# Side-chain requirements of a nanobody interface with ribosomal protein uS8c

A surface that mixes opposite charges with nonpolar patches poses an awkward chemical problem: a binder must cover the patches while giving nearby polar groups either a partner or access to water. This site on the seed plant small ribosomal subunit protein uS8c was such a surface, made of a helix bearing aspartate and lysines together with neighbouring strands and loops.

The target sequence was: MRGMRILNNALSKIVNAERRGTATTQLHPVSNVMADFLGVMKKRGYIKDFEVVDMHRVGKITVQLAGRLKDCRSLTYRQSIKAKDIQEFKQRKLPTQQWGYIVVRTPEGIVDHEEAIKLNIGGQILGYFY

The starting nanobody was: EVQLLESGGGLVQPGGSLRLSCAASGRPLIDIDTGWFRQAPGKGREFVATIYRYATTTYYGDSVKGRFTISRDNSKNTAYLQMNSLRAEDTAVYYCAARPYFTDNYDDPSLYRYWGQGTQVTVSS

Predicted complex (target, then binder):
């Protein structure tokens, strides 16, 4: 899907910029899902900040990097997951048991797995970062 | 579930100022987009302002741009609408609204899930 291609490309650009040690990177084109994914990453301190510019046009996002991110990816298969099953999925997908987050699209917004468990809601897995 | 409670409305003369408050409970405002809409009698809801949940992006309706400012105090979980240079046409019930998803359609009231009860602002000589 084109929207998931946009998200995949943005996340790859972020990882590449992090590996280079670059302080900022620009993402273009942008999507609503991308902005929400970045919001979760900022909430957890994996990026310093991001700014969305000219959303009524093509739009762009400038991301300020924190030097902490190892990897972030989107998952394109439409896997629904219950809140109770998220912890096991995290253990299978992430390389560490202590770090990293699963990003979930829920009726209450795009959140990380810790928030989904706290709200006791499931949803569609969008991706992860660590 | 998010609950929103507006306050700060009242009667003010043209050219005056008011600050509206929107106290939220149920979720932190930093995790959701917050906006203000208004409705004058016999008219539909008009977009006033929105603040993106990360505080670096704000949007304003054309009729209020330059006069109104939206802000958020995360420690009080409260959003604000500072209204300056008020005009008679600003008279309306002002609603605080919130949504759990980002969208570039920041001015569409159908995309806001949570609504307050509204506060009356009257601008009159």
């Amino acid at each position: 899907m084109r929207g998931m291609r946009i998200l995949n490309n943005a996340l790859s650009k972020i990882v590449n910029a992090e590996r280079r040690g670059t302080a900022t990177t620009q993402l273009h084109p942008v999507s609503n899902v991308m902005a929400d994914f970045l919001g979760v990453m900022k909430k957890r301190g994996y990026i310093k900040d991001f700014e969305v510019v000219d959303m009524h046009r093509v739009g762009k996002i400038t991301v300020q990097l924190a030097g902490r991110l190892k990897d972030c990816r989107s998952l394109t298969y439409r896997q629904s997951i219950k809140a109770k099953d998220i912890q096991e999925f995290k253990q299978r997908k992430l390389p560490t048991q202590q770090w990293g987050y699963i990003v979930v699209r829920t009726p209450e917004g795009i959140v990380d797995h810790e928030e989904a468990i706290k709200l006791n809601i499931g949803g569609q897995i969008l991706g992860y970062f660590y | 579930e998010v609950q929103l409670l507006e306050s700060g409305g009242g009667l003010v003369q043209p050219g005056g100022s008011l600050r509206l408050s929107c106290a939220a409970s149920g979720r932190p405002l930093i995790d959701i987009d917050t906006g203000w809409f208004r409705q004058a009698p016999g008219k539909g809801r008009e977009f006033v302002a929105t603040i993106y949940r990360y505080a670096t992006t704000t949007y304003y309706g054309d009729s209020v741009k330059g006069r109104f400012t939206i802000s958020r105090d995360n420690s009080k979980n409260t959003a604000y609408l500072q209204m300056n240079s008020l005009r008679a046409e600003d008279t309306a019930v002002y609603y605080c609204a919130a949504r759990p998803y980002f969208t570039d359609n920041y001015d569409d009231p159908s995309l806001y899930r949570y609504w307050g009860q509204g506060t009356q602002v009257t601008v009159s000589s």

All structures and binding effects described here were computed rather than measured, and remain predictions however plausible. Each mutant was compared with the parent, the best design at that point, and its edits were discarded unless stated otherwise. Numbering ran sequentially along each chain, without an antibody scheme.

## 1. Position 53

Evaluating R to K at position 53, in the binder's CDR2 loop, suggested better binding. Both arginine and lysine formed a salt bridge with target D36, so the contacts did not explain the gain. This mutant became the parent.

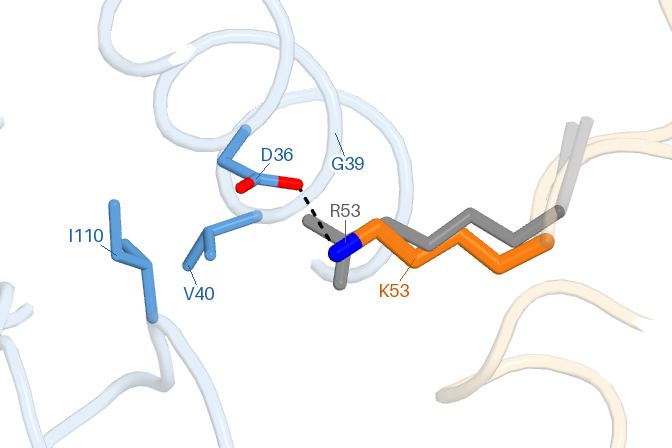
R to K at position 53, with the old side chain gray, the new one orange, and target D36, G39, V40 and I110 blue. Dashes in these pictures mark polar contacts in a single prediction; the text goes by what most predictions agree on, which may be fewer bonds.

## 2. Positions 31 and 102

Adding D to E at position 31 and F to V at position 102 was predicted to make binding far weaker. Binder D31 had paired with target K43, while F102 in CDR3 had rested against target N32, A35, V52 and M55. The mutant could not be placed reliably, and this comparison could not apportion blame.

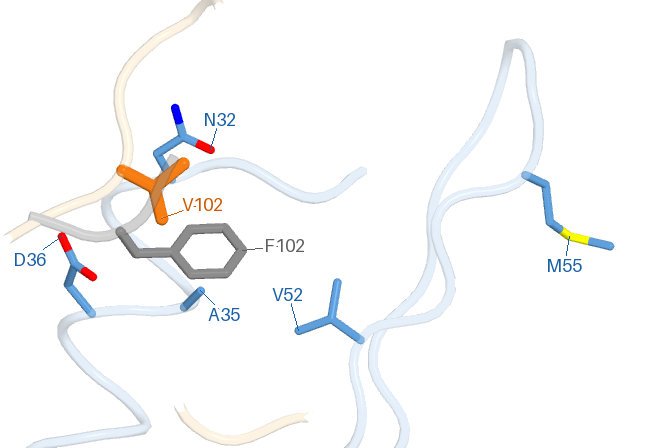
F to V at position 102, with target N32, A35, D36, V52 and M55.

## 3. Position 99

The R to G edit at position 99 seemed to hurt modelled binding severely. Binder R99 had made no consistent target contact, yet the mutant lacked a dependable bound arrangement. Flexible glycine may have loosened CDR3, which carried the contacting residues that followed it.

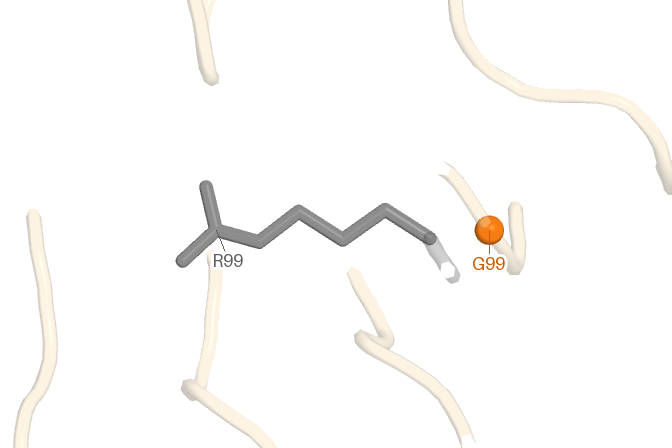
R to G at position 99, with no target residue near enough to draw.

## 4. Positions 55 and 101

I judged A to K at position 55, with Y to W at position 101, a large predicted loss. Binder A55 had grazed target K42, and binder Y101 had lain against target G109 and I110 while hydrogen bonding to the T106 backbone. No convincing complex emerged. Repulsion between lysines and crowding by tryptophan were both possible causes.

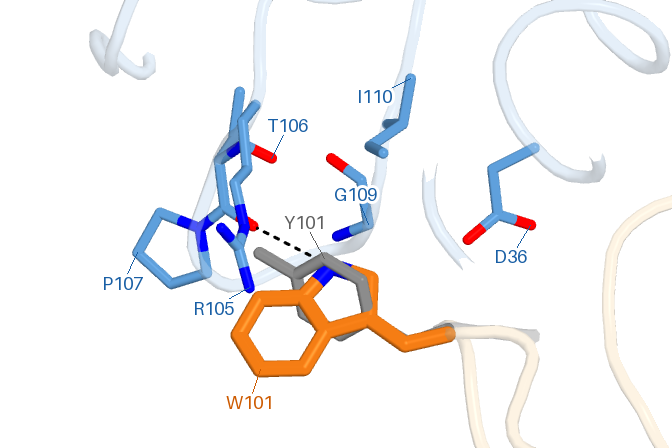
Y to W at position 101, with target R105, T106, G109 and I110.

## 5. Position 31

Evaluating D to E at position 31 alone suggested much poorer binding. The CDR1 aspartate had formed a salt bridge with target K43, close to the like charge of target E115. Glutamate kept the charge and added only a methylene group, so the old contacts did not readily explain why this mutant's placement became uncertain.

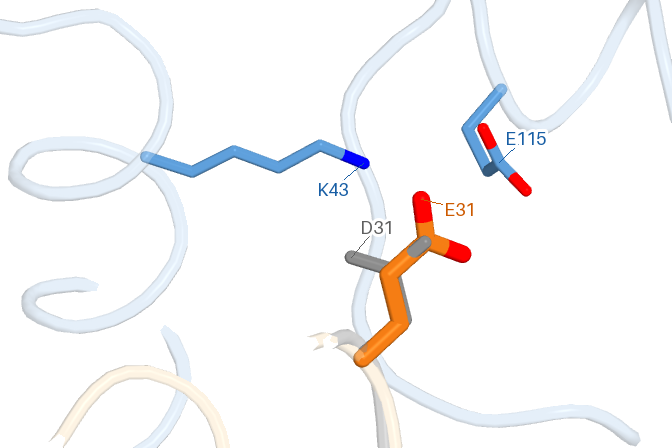
D to E at position 31, overlaid on the parent's pose beside target K43 and E115.

## 6. Positions 55 and 104

Adding A to V at position 55 and D to S at position 104 was expected to tighten binding. Where alanine had only brushed target K42, valine met the ring of target F50. Serine kept the backbone hydrogen bond to target N32 and the contact with target M55, but lost the bond to target H56. Better nonpolar packing or removal of a charge may have helped, and both edits were carried forward.

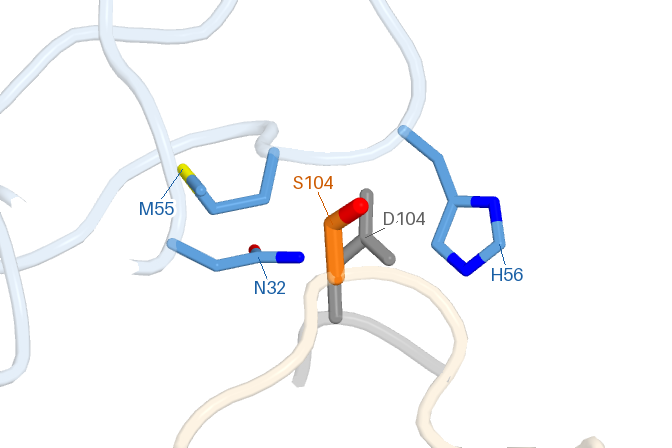
D to S at position 104, with target N32, M55 and H56.

## 7. Positions 27 and 106

Together, R to H at position 27 and Y to W at position 106 seemed to hurt predicted binding. Binder R27 had hydrogen bonded to the backbone of target E108, a residue the shorter histidine scarcely reached. Tryptophan still lay against target H56, and binder Y59 gained a bond to the target V52 backbone. The lost arginine bond was a plausible but unisolated cause.

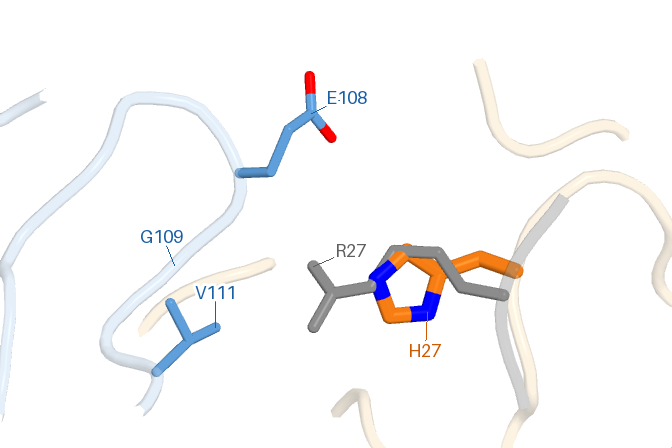
R to H at position 27, with target E108, G109 and V111.

## 8. Position 102

I counted F to V at position 102, on its own, a large predicted loss. Valine kept the backbone hydrogen bond to target D36 and touched target A35 and D36, but no longer reached N32, V52 or M55. The phenyl ring probably mattered because it spanned helix, strand and loop. A new salt bridge between binder R27 and target E108 did not compensate.

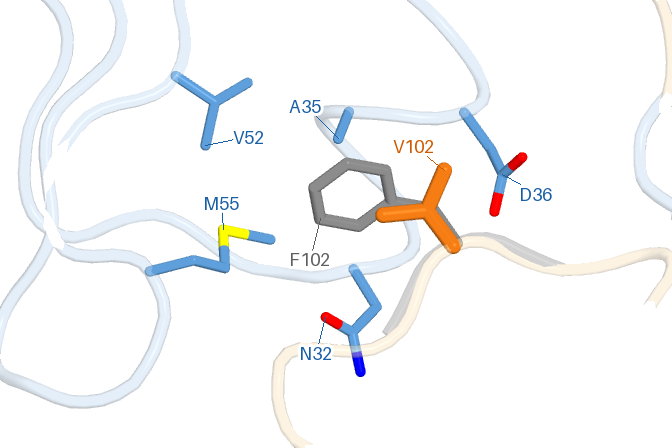
F to V at position 102, with target N32, A35, D36, V52 and M55.

## 9. Position 53

Evaluating K to S at position 53 suggested far poorer binding. The lysine had paired with target D36, and the mutant found no trustworthy placement. Short, neutral serine presumably could not satisfy that carboxylate as lysine and arginine had.

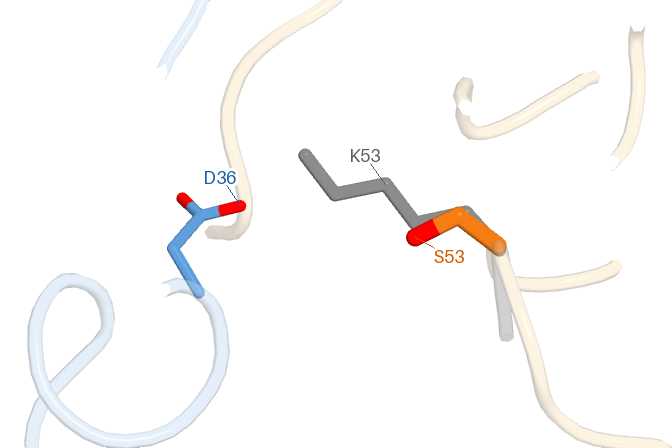
K to S at position 53, overlaid on the parent's pose beside target D36.

## 10. Position 113

Introducing R to K at position 113 was predicted to leave binding about the same. This CDR3 residue kept its hydrogen bond to the target P107 backbone and gained a salt bridge with target E108, perhaps offset by the cost of shedding water. The parent retained arginine.

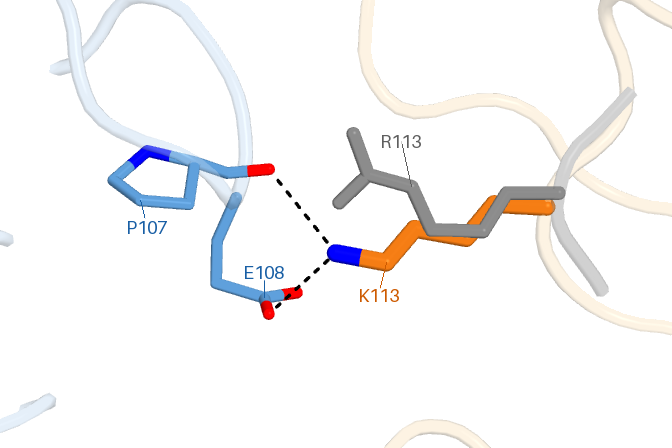
R to K at position 113, with target P107 and E108.

## 11. Positions 101 and 102

Combining Y to E at position 101 with F to L at position 102 seemed to hurt computed binding greatly. Glutamate formed a salt bridge with target R105, but gave up tyrosine's packing against target R105, G109 and I110 and its bond to the T106 backbone. Leucine retained only target A35 and the backbone bond to D36. An ion pair apparently could not replace the coverage of the rings.

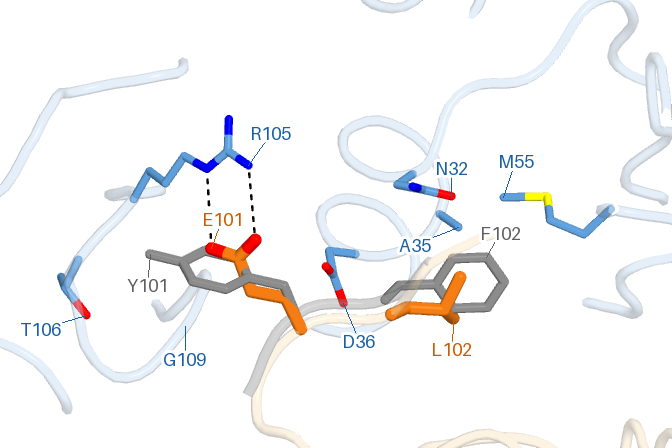
Y to E at position 101 and F to L at position 102, with target A35, D36, M55, R105 and T106.

## 12. Position 31

I judged D to E at position 31, made on the current parent, a large predicted gain, and it was carried forward. Glutamate kept the salt bridge with target K43 and also lay against that residue. Elsewhere, binder V55 reached target V52, and binder S104 added hydrogen bonds to target N32 and the M55 backbone.

The same edit had fared badly in mutant 5, before the binder acquired V55 and S104. Those residues may have seated the nanobody so that glutamate's extra length became useful.

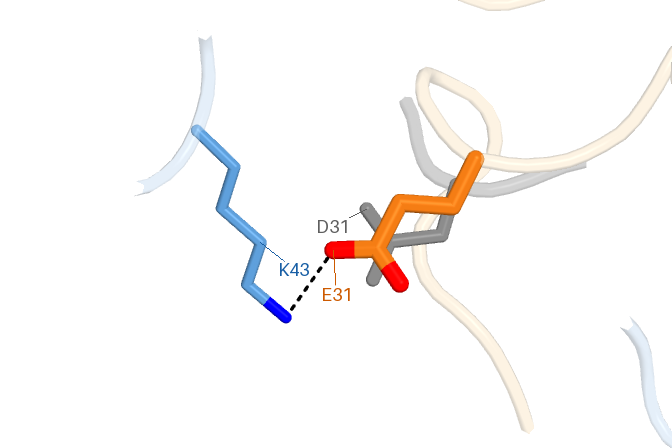
D to E at position 31, with target K43.

## 13. Positions 27 and 54

Evaluating R to Y at position 27 with Y to S at position 54 suggested much poorer binding, with no well-defined complex. Binder R27 had bonded to the target E108 backbone, while binder Y54 had covered target G39 and F50 and made a backbone hydrogen bond to K42. Glycine leaves room on a helix for a ring, which serine probably could not fill, although either edit might have been responsible.

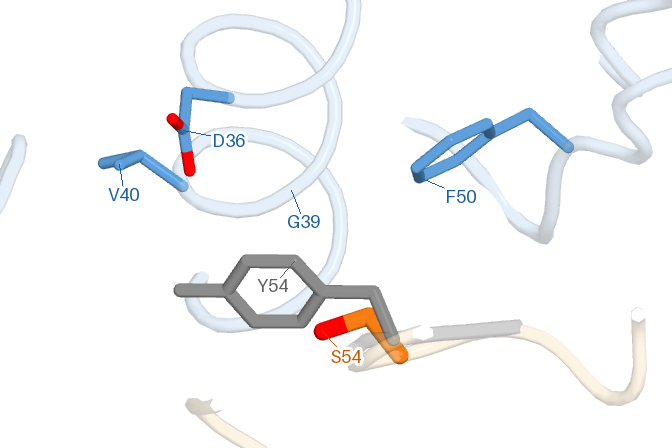
Y to S at position 54, overlaid on the parent's pose beside target D36, G39, V40 and F50.

## 14. Positions 102 and 104

Adding F to M at position 102 and S to L at position 104 was expected to weaken binding sharply. Methionine touched target A35, D36 and F50 but abandoned N32, V52 and M55. Leucine met target V30 and S31, keeping the backbone bond to N32 but losing serine's other hydrogen bonds. Contacts also shifted elsewhere, with binder Y54 leaving target F50 for K43, which hinted at a wider disturbance of the fit.

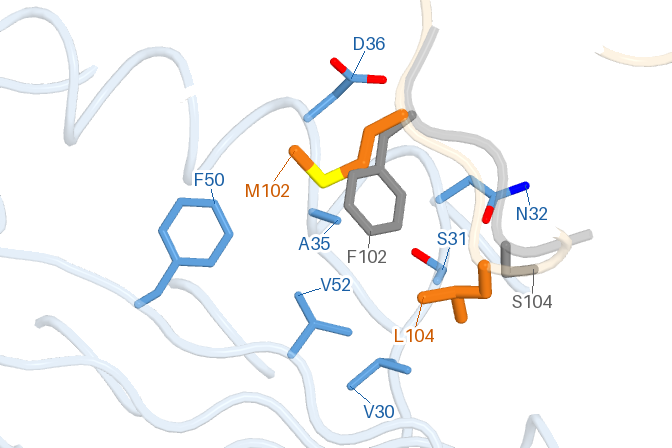
F to M at position 102 and S to L at position 104, with target V30, S31, N32, A35, D36 and F50.

## 15. Positions 57 and 101

The pairing of T to Q at position 57 with Y to H at position 101 seemed to hurt predicted binding badly. Glutamine preserved threonine's contacts with target V52 and added E51. Histidine kept target G109 and the bond to the T106 backbone but lost R105 and I110, while binder Y52 and V55 slipped off target V52. The smaller ring was the likelier cause, though it was not tested alone.

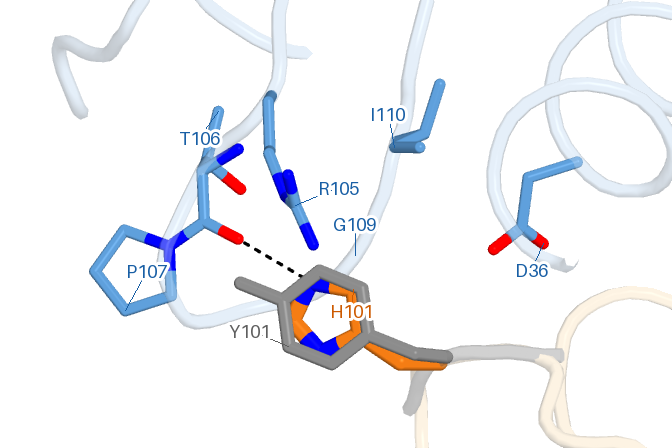
Y to H at position 101, with target R105, T106, G109 and I110.

## 16. Positions 59 and 106

I counted Y to L at position 59, with Y to Q at position 106, a heavy predicted loss. Both tyrosines had leaned on target H56, and without them the binder's position was unresolved. Aromatic contact with that histidine may have mattered, through either ring or both.

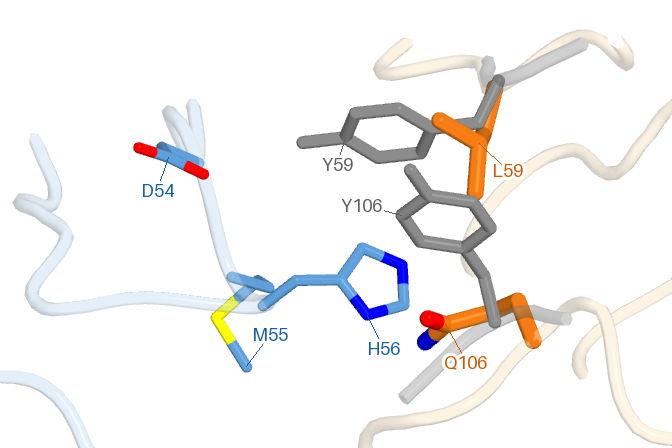
Y to L at position 59 and Y to Q at position 106, with target D54, M55 and H56.

## 17. Position 54

Evaluating Y to H at position 54 suggested poorer binding. Histidine preserved the contacts with target G39, F50 and K42 and even added a hydrogen bond to target D36, so the contacts alone did not explain the loss. Its smaller, more polar ring may have covered the patch less well.

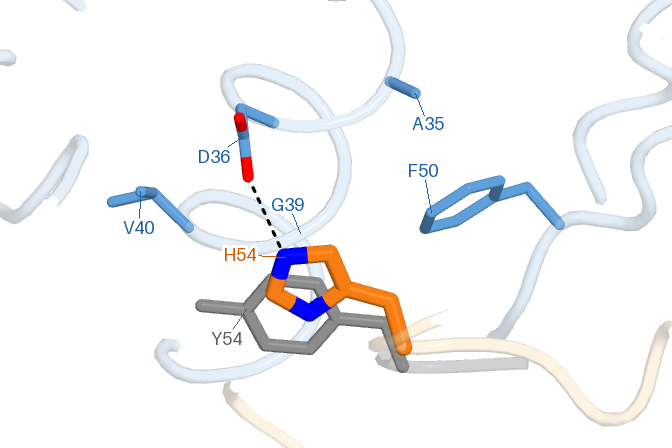
Y to H at position 54, with target A35, D36, G39, V40 and F50.

## The final design and the preferences of the site

The best design was mutant 12, predicted to bind far better than the start. It carried D to E at position 31, R to K at position 53, A to V at position 55 and D to S at position 104.

Its sequence was: EVQLLESGGGLVQPGGSLRLSCAASGRPLIEIDTGWFRQAPGKGREFVATIYKYVTTTYYGDSVKGRFTISRDNSKNTAYLQMNSLRAEDTAVYYCAARPYFTSNYDDPSLYRYWGQGTQVTVSS

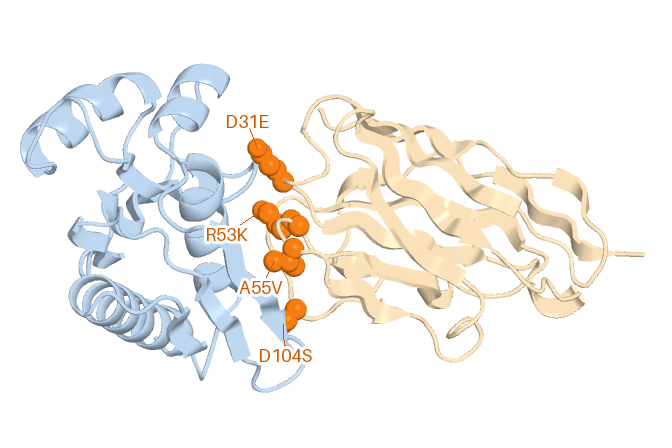
The final complex, with the target pale blue, the binder pale orange and side chains that differ from the start as orange spheres.

The predictions favored an aromatic centre on the binder: F102 spanning target N32, A35, V52 and M55, Y54 covering target G39 and F50, and Y101 lying along target R105, G109 and I110. Around it they favored lysine at position 53 facing target D36, and nonpolar V55 together with small, hydrogen-bonding S104. Glutamate at position 31, facing target K43, was preferred only once that pair was present.

They disfavored smaller or nonaromatic replacements for the central rings, even where new polar bonds formed, as well as serine at position 53 and glycine at position 99. They also supported keeping binder R27 near target E108 and binder Y59 and Y106 against target H56, although the evidence for these, as for Y101, came only from paired edits.